The target is a phage-related protein from Sphingomonas, possibly just one domain of it.

Target sequence: MAQFPTQPVLSRGESPSLFDRVLEDNTVKSDTEGGYEFRRPRFTRARRITFTTGFIALPHADYQTIMAFEAAHTRSLPFTYFDYLHGTFHQVRFDEVKTKYVGVGRNRMWDITIKMTEV

Starting minibinder sequence: SPSEEAKNLNEKDVEELLRELIKLFKENGGDPKEIEKLEELVNKGDYDKAIDQAVEIFRKMYLAGKPITDEMMRTLAVLQFWKNQ

The two are predicted to dock like this:
Amino acid sequence: MAQFPTQPVLSRGESPSLFDRVLEDNTVKSDTEGGYEFRRPRFTRARRITFTTGFIALPHADYQTIMAFEAAHTRSLPFTYFDYLHGTFHQVRFDEVKTKYVGVGRNRMWDITIKMTEV
Amino acid sequence: SPSEEAKNLNEKDVEELLRELIKLFKENGGDPKEIEKLEELVNKGDYDKAIDQAVEIFRKMYLAGKPITDEMMRTLAVLQFWKNQ
């Protein structure tokens, strides 16, 4: 299983200002007589985490590295991601990769936003 | 996958993986004092605490922009899954 690209393969790390995590809602609403709402766990497995991360003004060479990694995995193949704020390893797949060209003059640079969900 | 690999490990395997990580940390600029603590935990057979120490060494290297290898990440992921099962 491949690992999400880090330094030194990239010239720099993820941008912490873009980091976010969202826990899966695993509850199920149940109808009751009189319209009361009742919630219970939908399933017994651990809740999946969806991570958002990315890069601001990433040099073009590093952008090419990220895009090659995405092309090799698509939304199909899982890879290992390290949540560097919590010190935890996760098996994830890409949900979404958004890119925006932000280069100035001859400096080709990209903003990248990545969403990935635990498998 | 790391989680599936973890299911097949015994404590001898865990020790071997931790000693390989010690070598990799020394080679890639890990903090010598923190590596010494990791060695002590491995020598005592306290593998759960050793895994926690190894992850913290790795996390600090990651944040400092030190050389991170695919082998470090794969090995740590396997060890952390082993500890948590």
């Amino acid at each position: 299983m491949a690992q999400f690209p880090t330094q030194p393969v990239l010239s720099r790390g993820e941008s912490p200002s873009l980091f976010d995590r969202v826990l899966e809602d695993n509850t199920v609403k149940s109808d009751t007589e009189g319209g009361y709402e009742f919630r219970r766990p939908r399933f017994t497995r651990a809740r999946r985490i969806t991570f958002t991360t990315g890069f601001i003004a990433l040099p073009h060479a590093d952008y090419q590295t990220i895009m090659a990694f995405e092309a090799a995995h698509t939304r199909s193949l899982p890879f290992t991601y390290f949540d560097y704020l919590h010190g935890t390893f996760h098996q994830v797949r890409f949900d979404e990769v958004k890119t925006k060209y932000v280069g100035v003059g001859r400096n080709r640079m990209w903003d990248i936003t990545i969403k990935m969900t635990e498998v | 996958s790391p989680s599936e690999e973890a299911k097949n490990l015994n404590e001898k395997d865990v020790e071997e993986l931790l000693r390989e990580l010690i070598k990799l940390f020394k080679e890639n600029g890990g903090d010598p004092k923190e590596i010494e603590k990791l060695e002590e935990l491995v020598n005592k057979g306290d593998y759960d605490k050793a895994i926690d120490q190894a992850v913290e060494i790795f996390r600090k290297m990651y944040l400092a922009g030190k050389p991170i290898t695919d082998e470090m990440m794969r090995t740590l992921a396997v060890l952390q899954f082993w500890k948590n099962q």

The structures and binding effects described here are all computed predictions, not measurements.

Each step is compared with the incumbent, the best design so far, which for now is the starting minibinder. Its F81, on helix 5, packs against target Q91. What does F81L do?

Result: The variant is predicted to bind more weakly and is set aside. L81 finds no steady partner, and binder S3 loses its hydrogen bond to target Q91. Leucine probably lacks the reach and flat face of the ring.

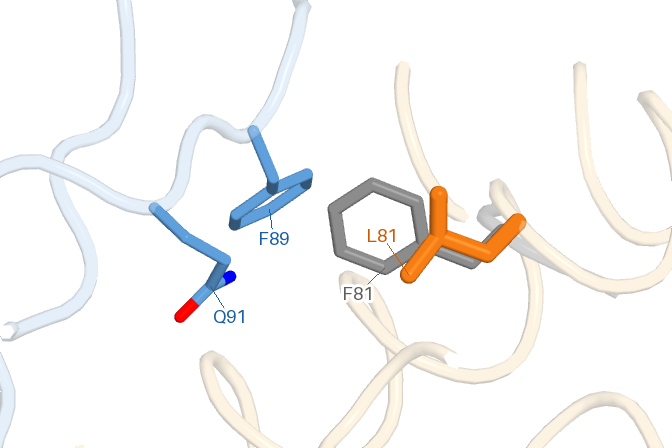
F81L near target F89 and Q91, with the old side chain gray, the new one orange and target residues blue. In every panel, a dashed line is a polar contact in that particular model; the text goes by what most predictions agree on, which may be fewer bonds.

Binder V55, on helix 4, rests against target F82 and G87. How does V55Q fare?

Result: It is predicted to bind far more weakly, and no reliable bound arrangement emerges. A longer, polar side chain likely fits poorly where compact valine meets an aromatic ring. V55 stays.

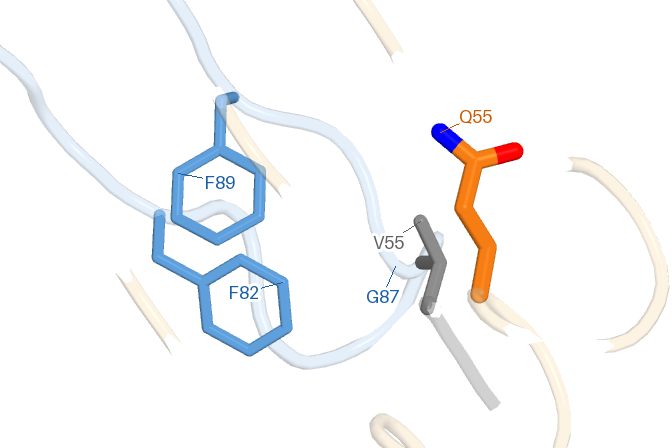
V55Q with target F82, G87 and F89.

Further along helix 4, binder L63 lies against target Y84. What follows from L63N?

Result: This change is dropped, as the variant is predicted to bind much more weakly. N63 hydrogen-bonds to the backbone of target Y84 but gives up the packing, which suggests that nonpolar contact matters more here.

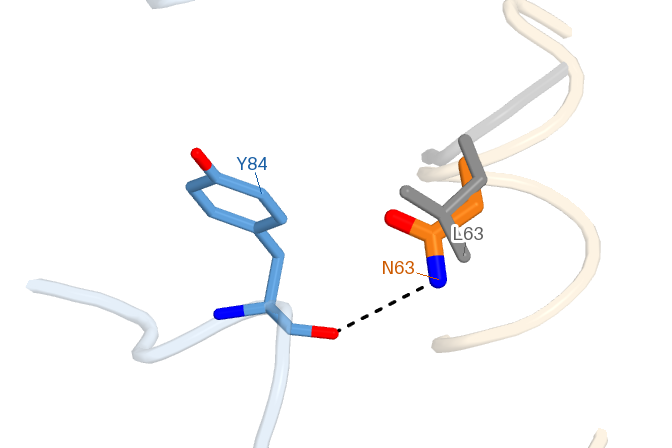
L63N beside target Y84.

Binder A77, on helix 5, touches target F89. What happens when A77S adds a hydroxyl?

Result: The variant is predicted to bind more tightly and becomes the incumbent. S77 still packs on target F89, while binder S3 loses its hydrogen bond to target Q91. These contacts do not explain the gain.

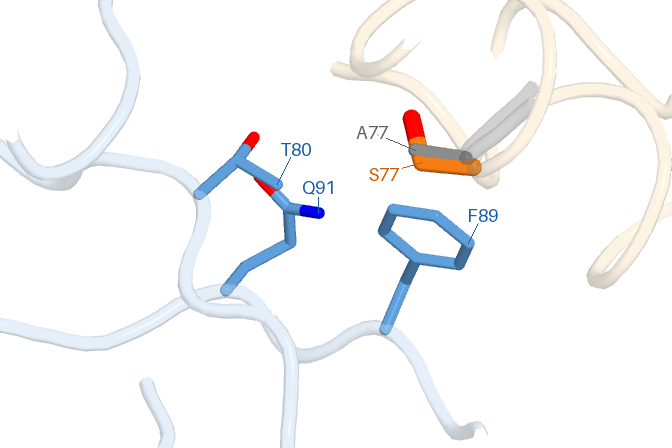
A77S with target T80, F89 and Q91.

One turn earlier, binder M73 packs against target Q3 and F89. What is the effect of M73F?

Result: Predicted to bind more tightly, this design takes over as the incumbent, carrying S77 with it. F73 keeps methionine's partners and also reaches target T6, T80, Y81 and F82. Binder Q80 and F81 settle against target F89 and Q91 respectively, though binder P2 leaves Q91. The broad ring seems to fill a partly aromatic hollow more completely.

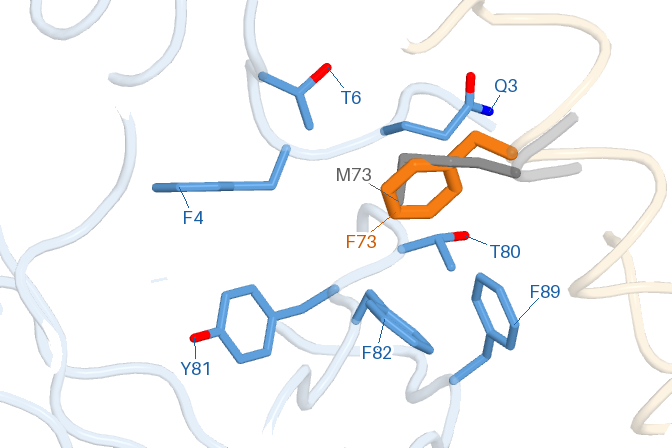
M73F among target Q3, F4, T6, T80, Y81, F82 and F89.

Binder L63 still leans on target Y84. How does L63R compare?

Result: Predicted binding is about the same, so leucine remains. R63 also packs on target Y84. Arginine's long hydrocarbon stem can probably stand in for leucine in a way that short asparagine cannot.

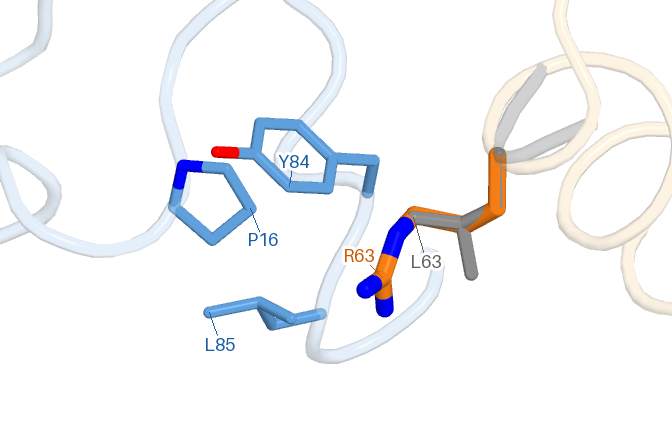
L63R with target P16, Y84 and L85.

On helix 4, binder F58 contacts both target F82 and F89. What comes of F58E?

Result: The variant is predicted to bind far more weakly and has no trustworthy placement on the target. Glutamate removes the aromatic contact and would put a charge against nonpolar rings, both likely costs. The incumbent stands.

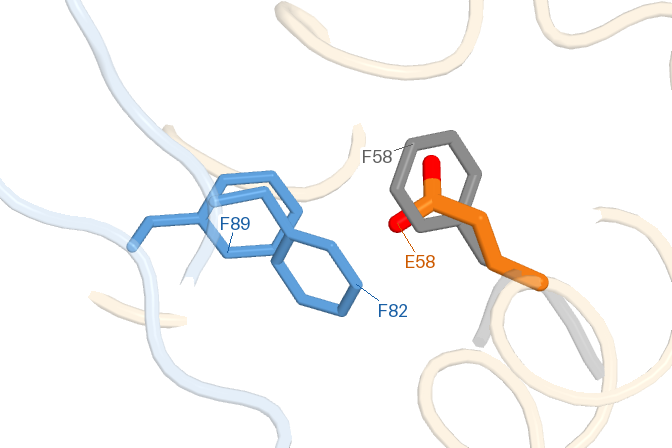
F58E, overlaid on the incumbent's pose, with target F82 and F89.

Binder F73 touches target Q3, T6, T80, Y81, F82 and F89. What does F73T do?

Result: With threonine, the design is predicted to bind much more weakly, so F73 is kept. T73 hydrogen-bonds to target Q3 and packs on Q3, T80 and F89, but misses T6, Y81 and F82. The backbone hydrogen bond between binder I68 and target Q7 also disappears. Threonine appears too small for the space that methionine partly fills and phenylalanine fills better.

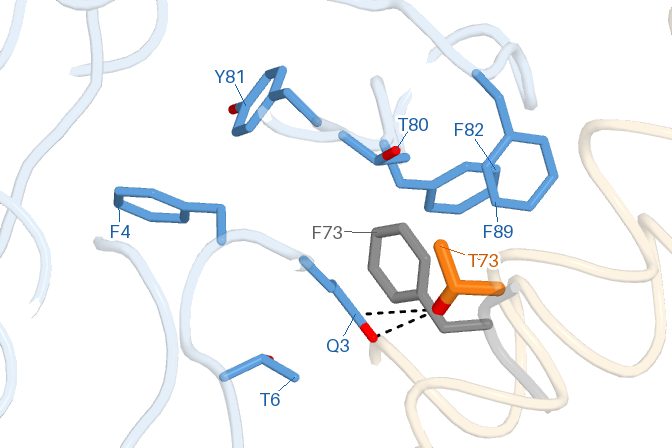
F73T among target Q3, F4, T6, T80, Y81, F82 and F89.

Binder D70, early in helix 5, only grazes target Q3. What happens when D70N removes its charge?

Result: The prediction shows little difference in binding, and D70 stays. N70 brushes target Q3 just as lightly, so the charge at this peripheral site seems unimportant.

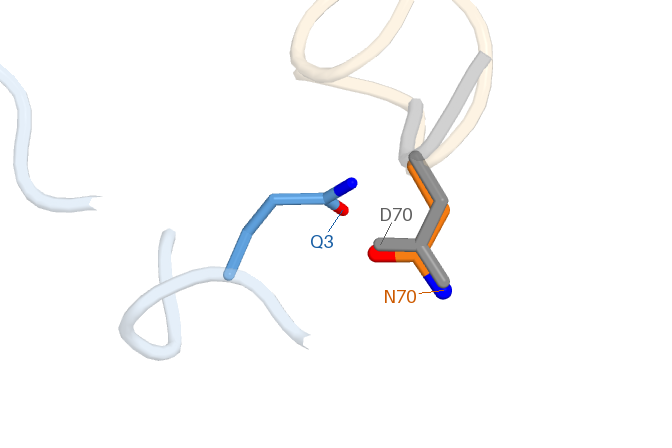
D70N beside target Q3.

Binder F58 packs on target F82 and F89. How does the design respond to F58I?

Result: It is predicted to bind far more weakly, leaving the incumbent in place. I58 touches target F82 but not F89. Binder V55 and Y62 also lose target F82, and binder F73 loses target T80. Being nonpolar is apparently not enough: the ring may span both target phenylalanines and help seat its neighbours.

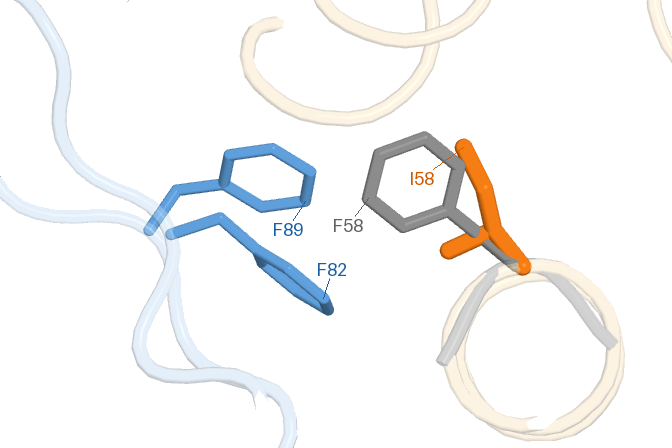
F58I with target F82 and F89.

In the loop between helices 4 and 5, binder I68 forms a backbone-to-backbone hydrogen bond with target Q7. What follows from I68M?

Result: This variant is predicted to bind much more weakly and is discarded. M68 packs on target P8, but the bond to Q7 is gone. Binder V55 loses target F82, and binder F73 loses target T80 and Y81. Branched isoleucine may hold the loop in a shape that supports the packing on both sides.

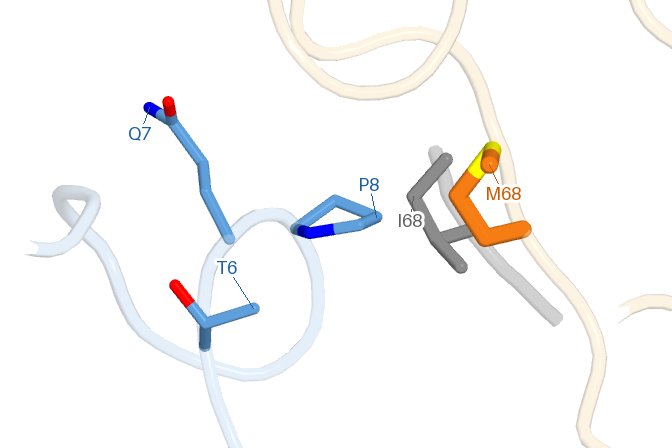
I68M with target T6, Q7 and P8.

Binder R59, on helix 4, packs on target F82 and Y84 and hydrogen-bonds to the Y84 backbone. How does R59L fare?

Result: The leucine version is predicted to bind more weakly, so arginine stays. L59 keeps both packing partners but cannot make the hydrogen bond. Binder V55, L63 and F73 lose target F82, Y84 and T6 respectively, although binder F81 gains target F89 and H90. The bond probably helps anchor helix 4.

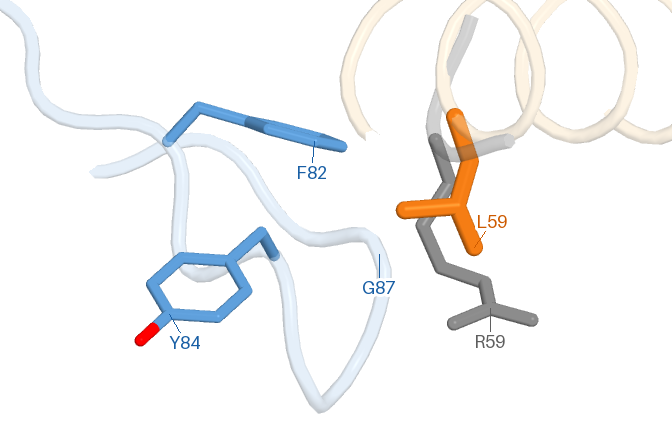
R59L with target F82, Y84 and G87.

Binder R74, on helix 5, makes only glancing contact with target Q3. What is the effect of R74Y?

Result: Binding is predicted to be essentially unchanged, and the change is not adopted. Y74 makes a hydrogen bond to target Q3 through its backbone, and binder F81 picks up target F89. Any benefit from these contacts does not show in the outcome.

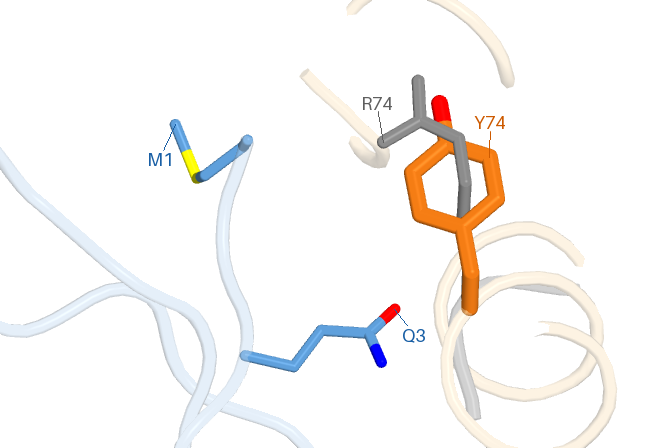
R74Y near target M1 and Q3.

Binder F58 lies against the rings of target F82 and F89. What does F58S do?

Result: Serine gives a design predicted to bind far more weakly, with no dependable bound structure. Taken with glutamate and isoleucine, this points to a need for a large aromatic side chain. F58 is retained.

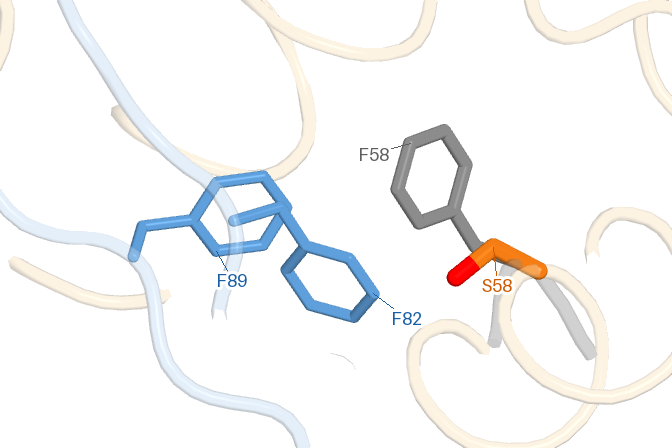
F58S, overlaid on the incumbent's pose, with target F82 and F89.

Binder K66, in the loop after helix 4, just brushes target Q7. What comes of K66G?

Result: The variant is predicted to bind about as well as the incumbent, which stays. G66 has no lasting target contact. Binder I68 loses its bond to target Q7 and binder F73 loses target T6, while binder Q80 gains target T88. Lysine's side chain seems dispensable, and losing the Q7 bond is probably not the whole reason for the I68M result.

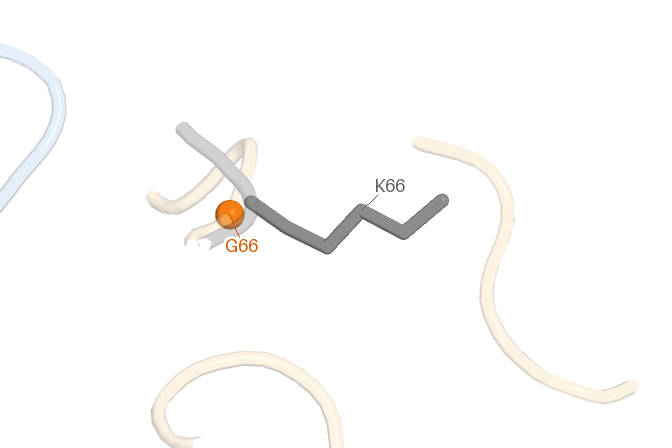
K66G, with no target residue near enough to be drawn.

Next door, binder G65 is also in only faint contact with target Q7. How does G65F compare?

Result: The design is predicted to bind more tightly and is the new incumbent. F65 packs on target Q7, S11 and R12. Binder Y62 and K66 now make backbone hydrogen bonds to target Q7, while binder I68 loses its own. Binder V55 gains target F89, and binder Y62 leaves target F82. The ring likely extends the interface over a target loop that glycine leaves uncovered.

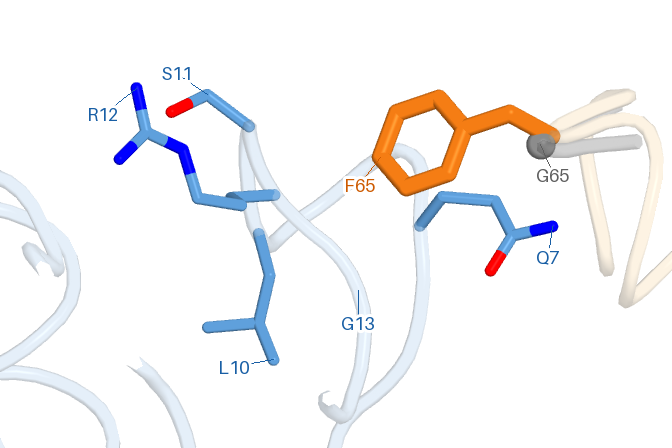
G65F with target Q7, L10, S11, R12 and G13.

Binder L76, on helix 5, presses against target F89. What happens with L76K?

Result: The variant is predicted to bind much more weakly, and its position on the target is uncertain. Lysine would probably bury a charge in the nonpolar cluster around target F89. L76 stays.

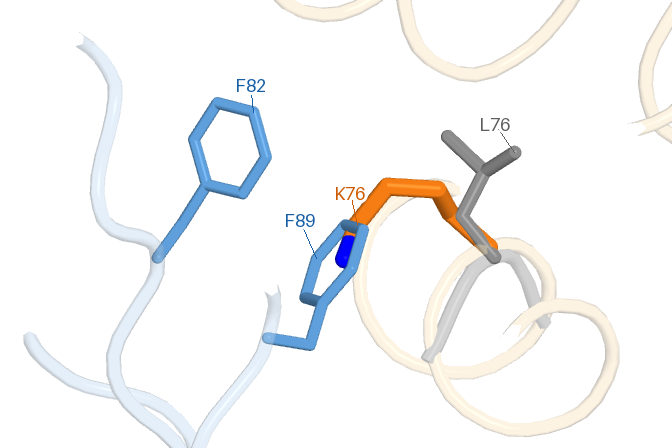
L76K, overlaid on the incumbent's pose, with target F82 and F89.

Binder R59 still packs on target F82 and Y84 and bonds to the Y84 backbone. What follows from R59Y?

Result: Tyrosine is passed over, since the variant is predicted to bind more weakly. Y59 packs on target Y84 but loses both F82 and the hydrogen bond. Binder V55 and L63 also lose their packing on the target's aromatic rings, despite new contacts from binder S1 and S3 to target M1 and Q91. As with leucine, the missing bond is a likely cause.

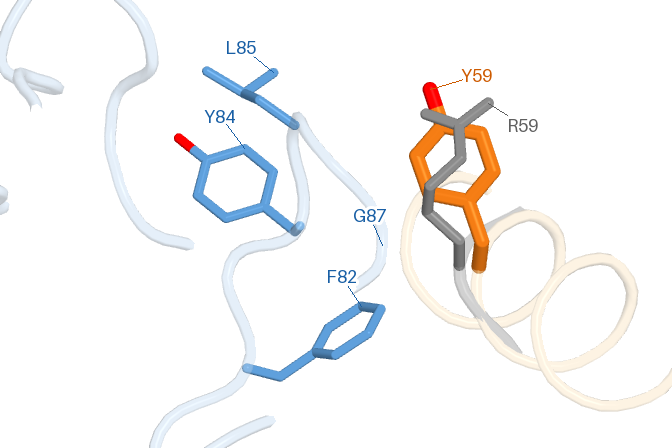
R59Y with target F82, Y84, L85 and G87.

The best design overall carries A77S, M73F and G65F. It is predicted to bind far more tightly than the starting minibinder, and its interface is modelled with confidence.

Final sequence: SPSEEAKNLNEKDVEELLRELIKLFKENGGDPKEIEKLEELVNKGDYDKAIDQAVEIFRKMYLAFKPITDEMFRTLSVLQFWKNQ

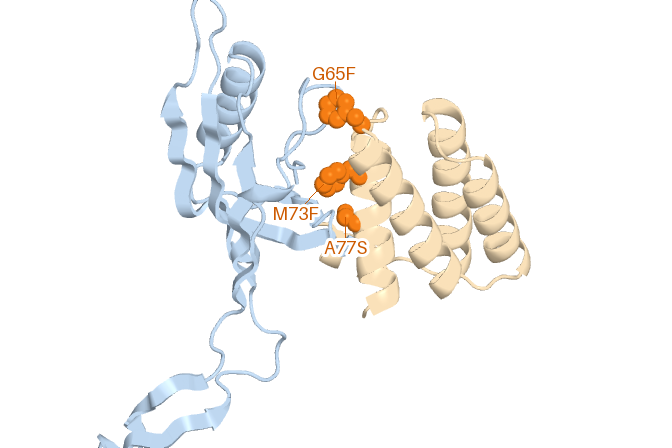
The whole final complex, with the target pale blue, the binder pale orange and the side chains that differ from the start as orange spheres.

The predictions favor a binder that covers the target's F82 and F89, on its strands, and Y84, in a loop, with well-fitted, largely nonpolar side chains. On the binder, that means phenylalanine at 58 and 73, compact valine at 55 and leucine at 76. Position 63 suits a side chain with enough hydrocarbon to lie on target Y84, and arginine at 59 supplies both packing and a hydrogen bond to that residue's backbone.

Toward the edges, the predictions favor phenylalanine at binder position 65 against target Q7, S11 and R12, phenylalanine at 81 against target Q91, and isoleucine at 68. Serine is preferred to alanine at 77, for unclear reasons, while 66, 70 and 74 tolerate the changes tried. The changes to avoid are putting charged or polar groups at 55, 58 or 76, shrinking the rings at 58, 73 or 81, and trading packing for a new hydrogen bond at 63 or 73.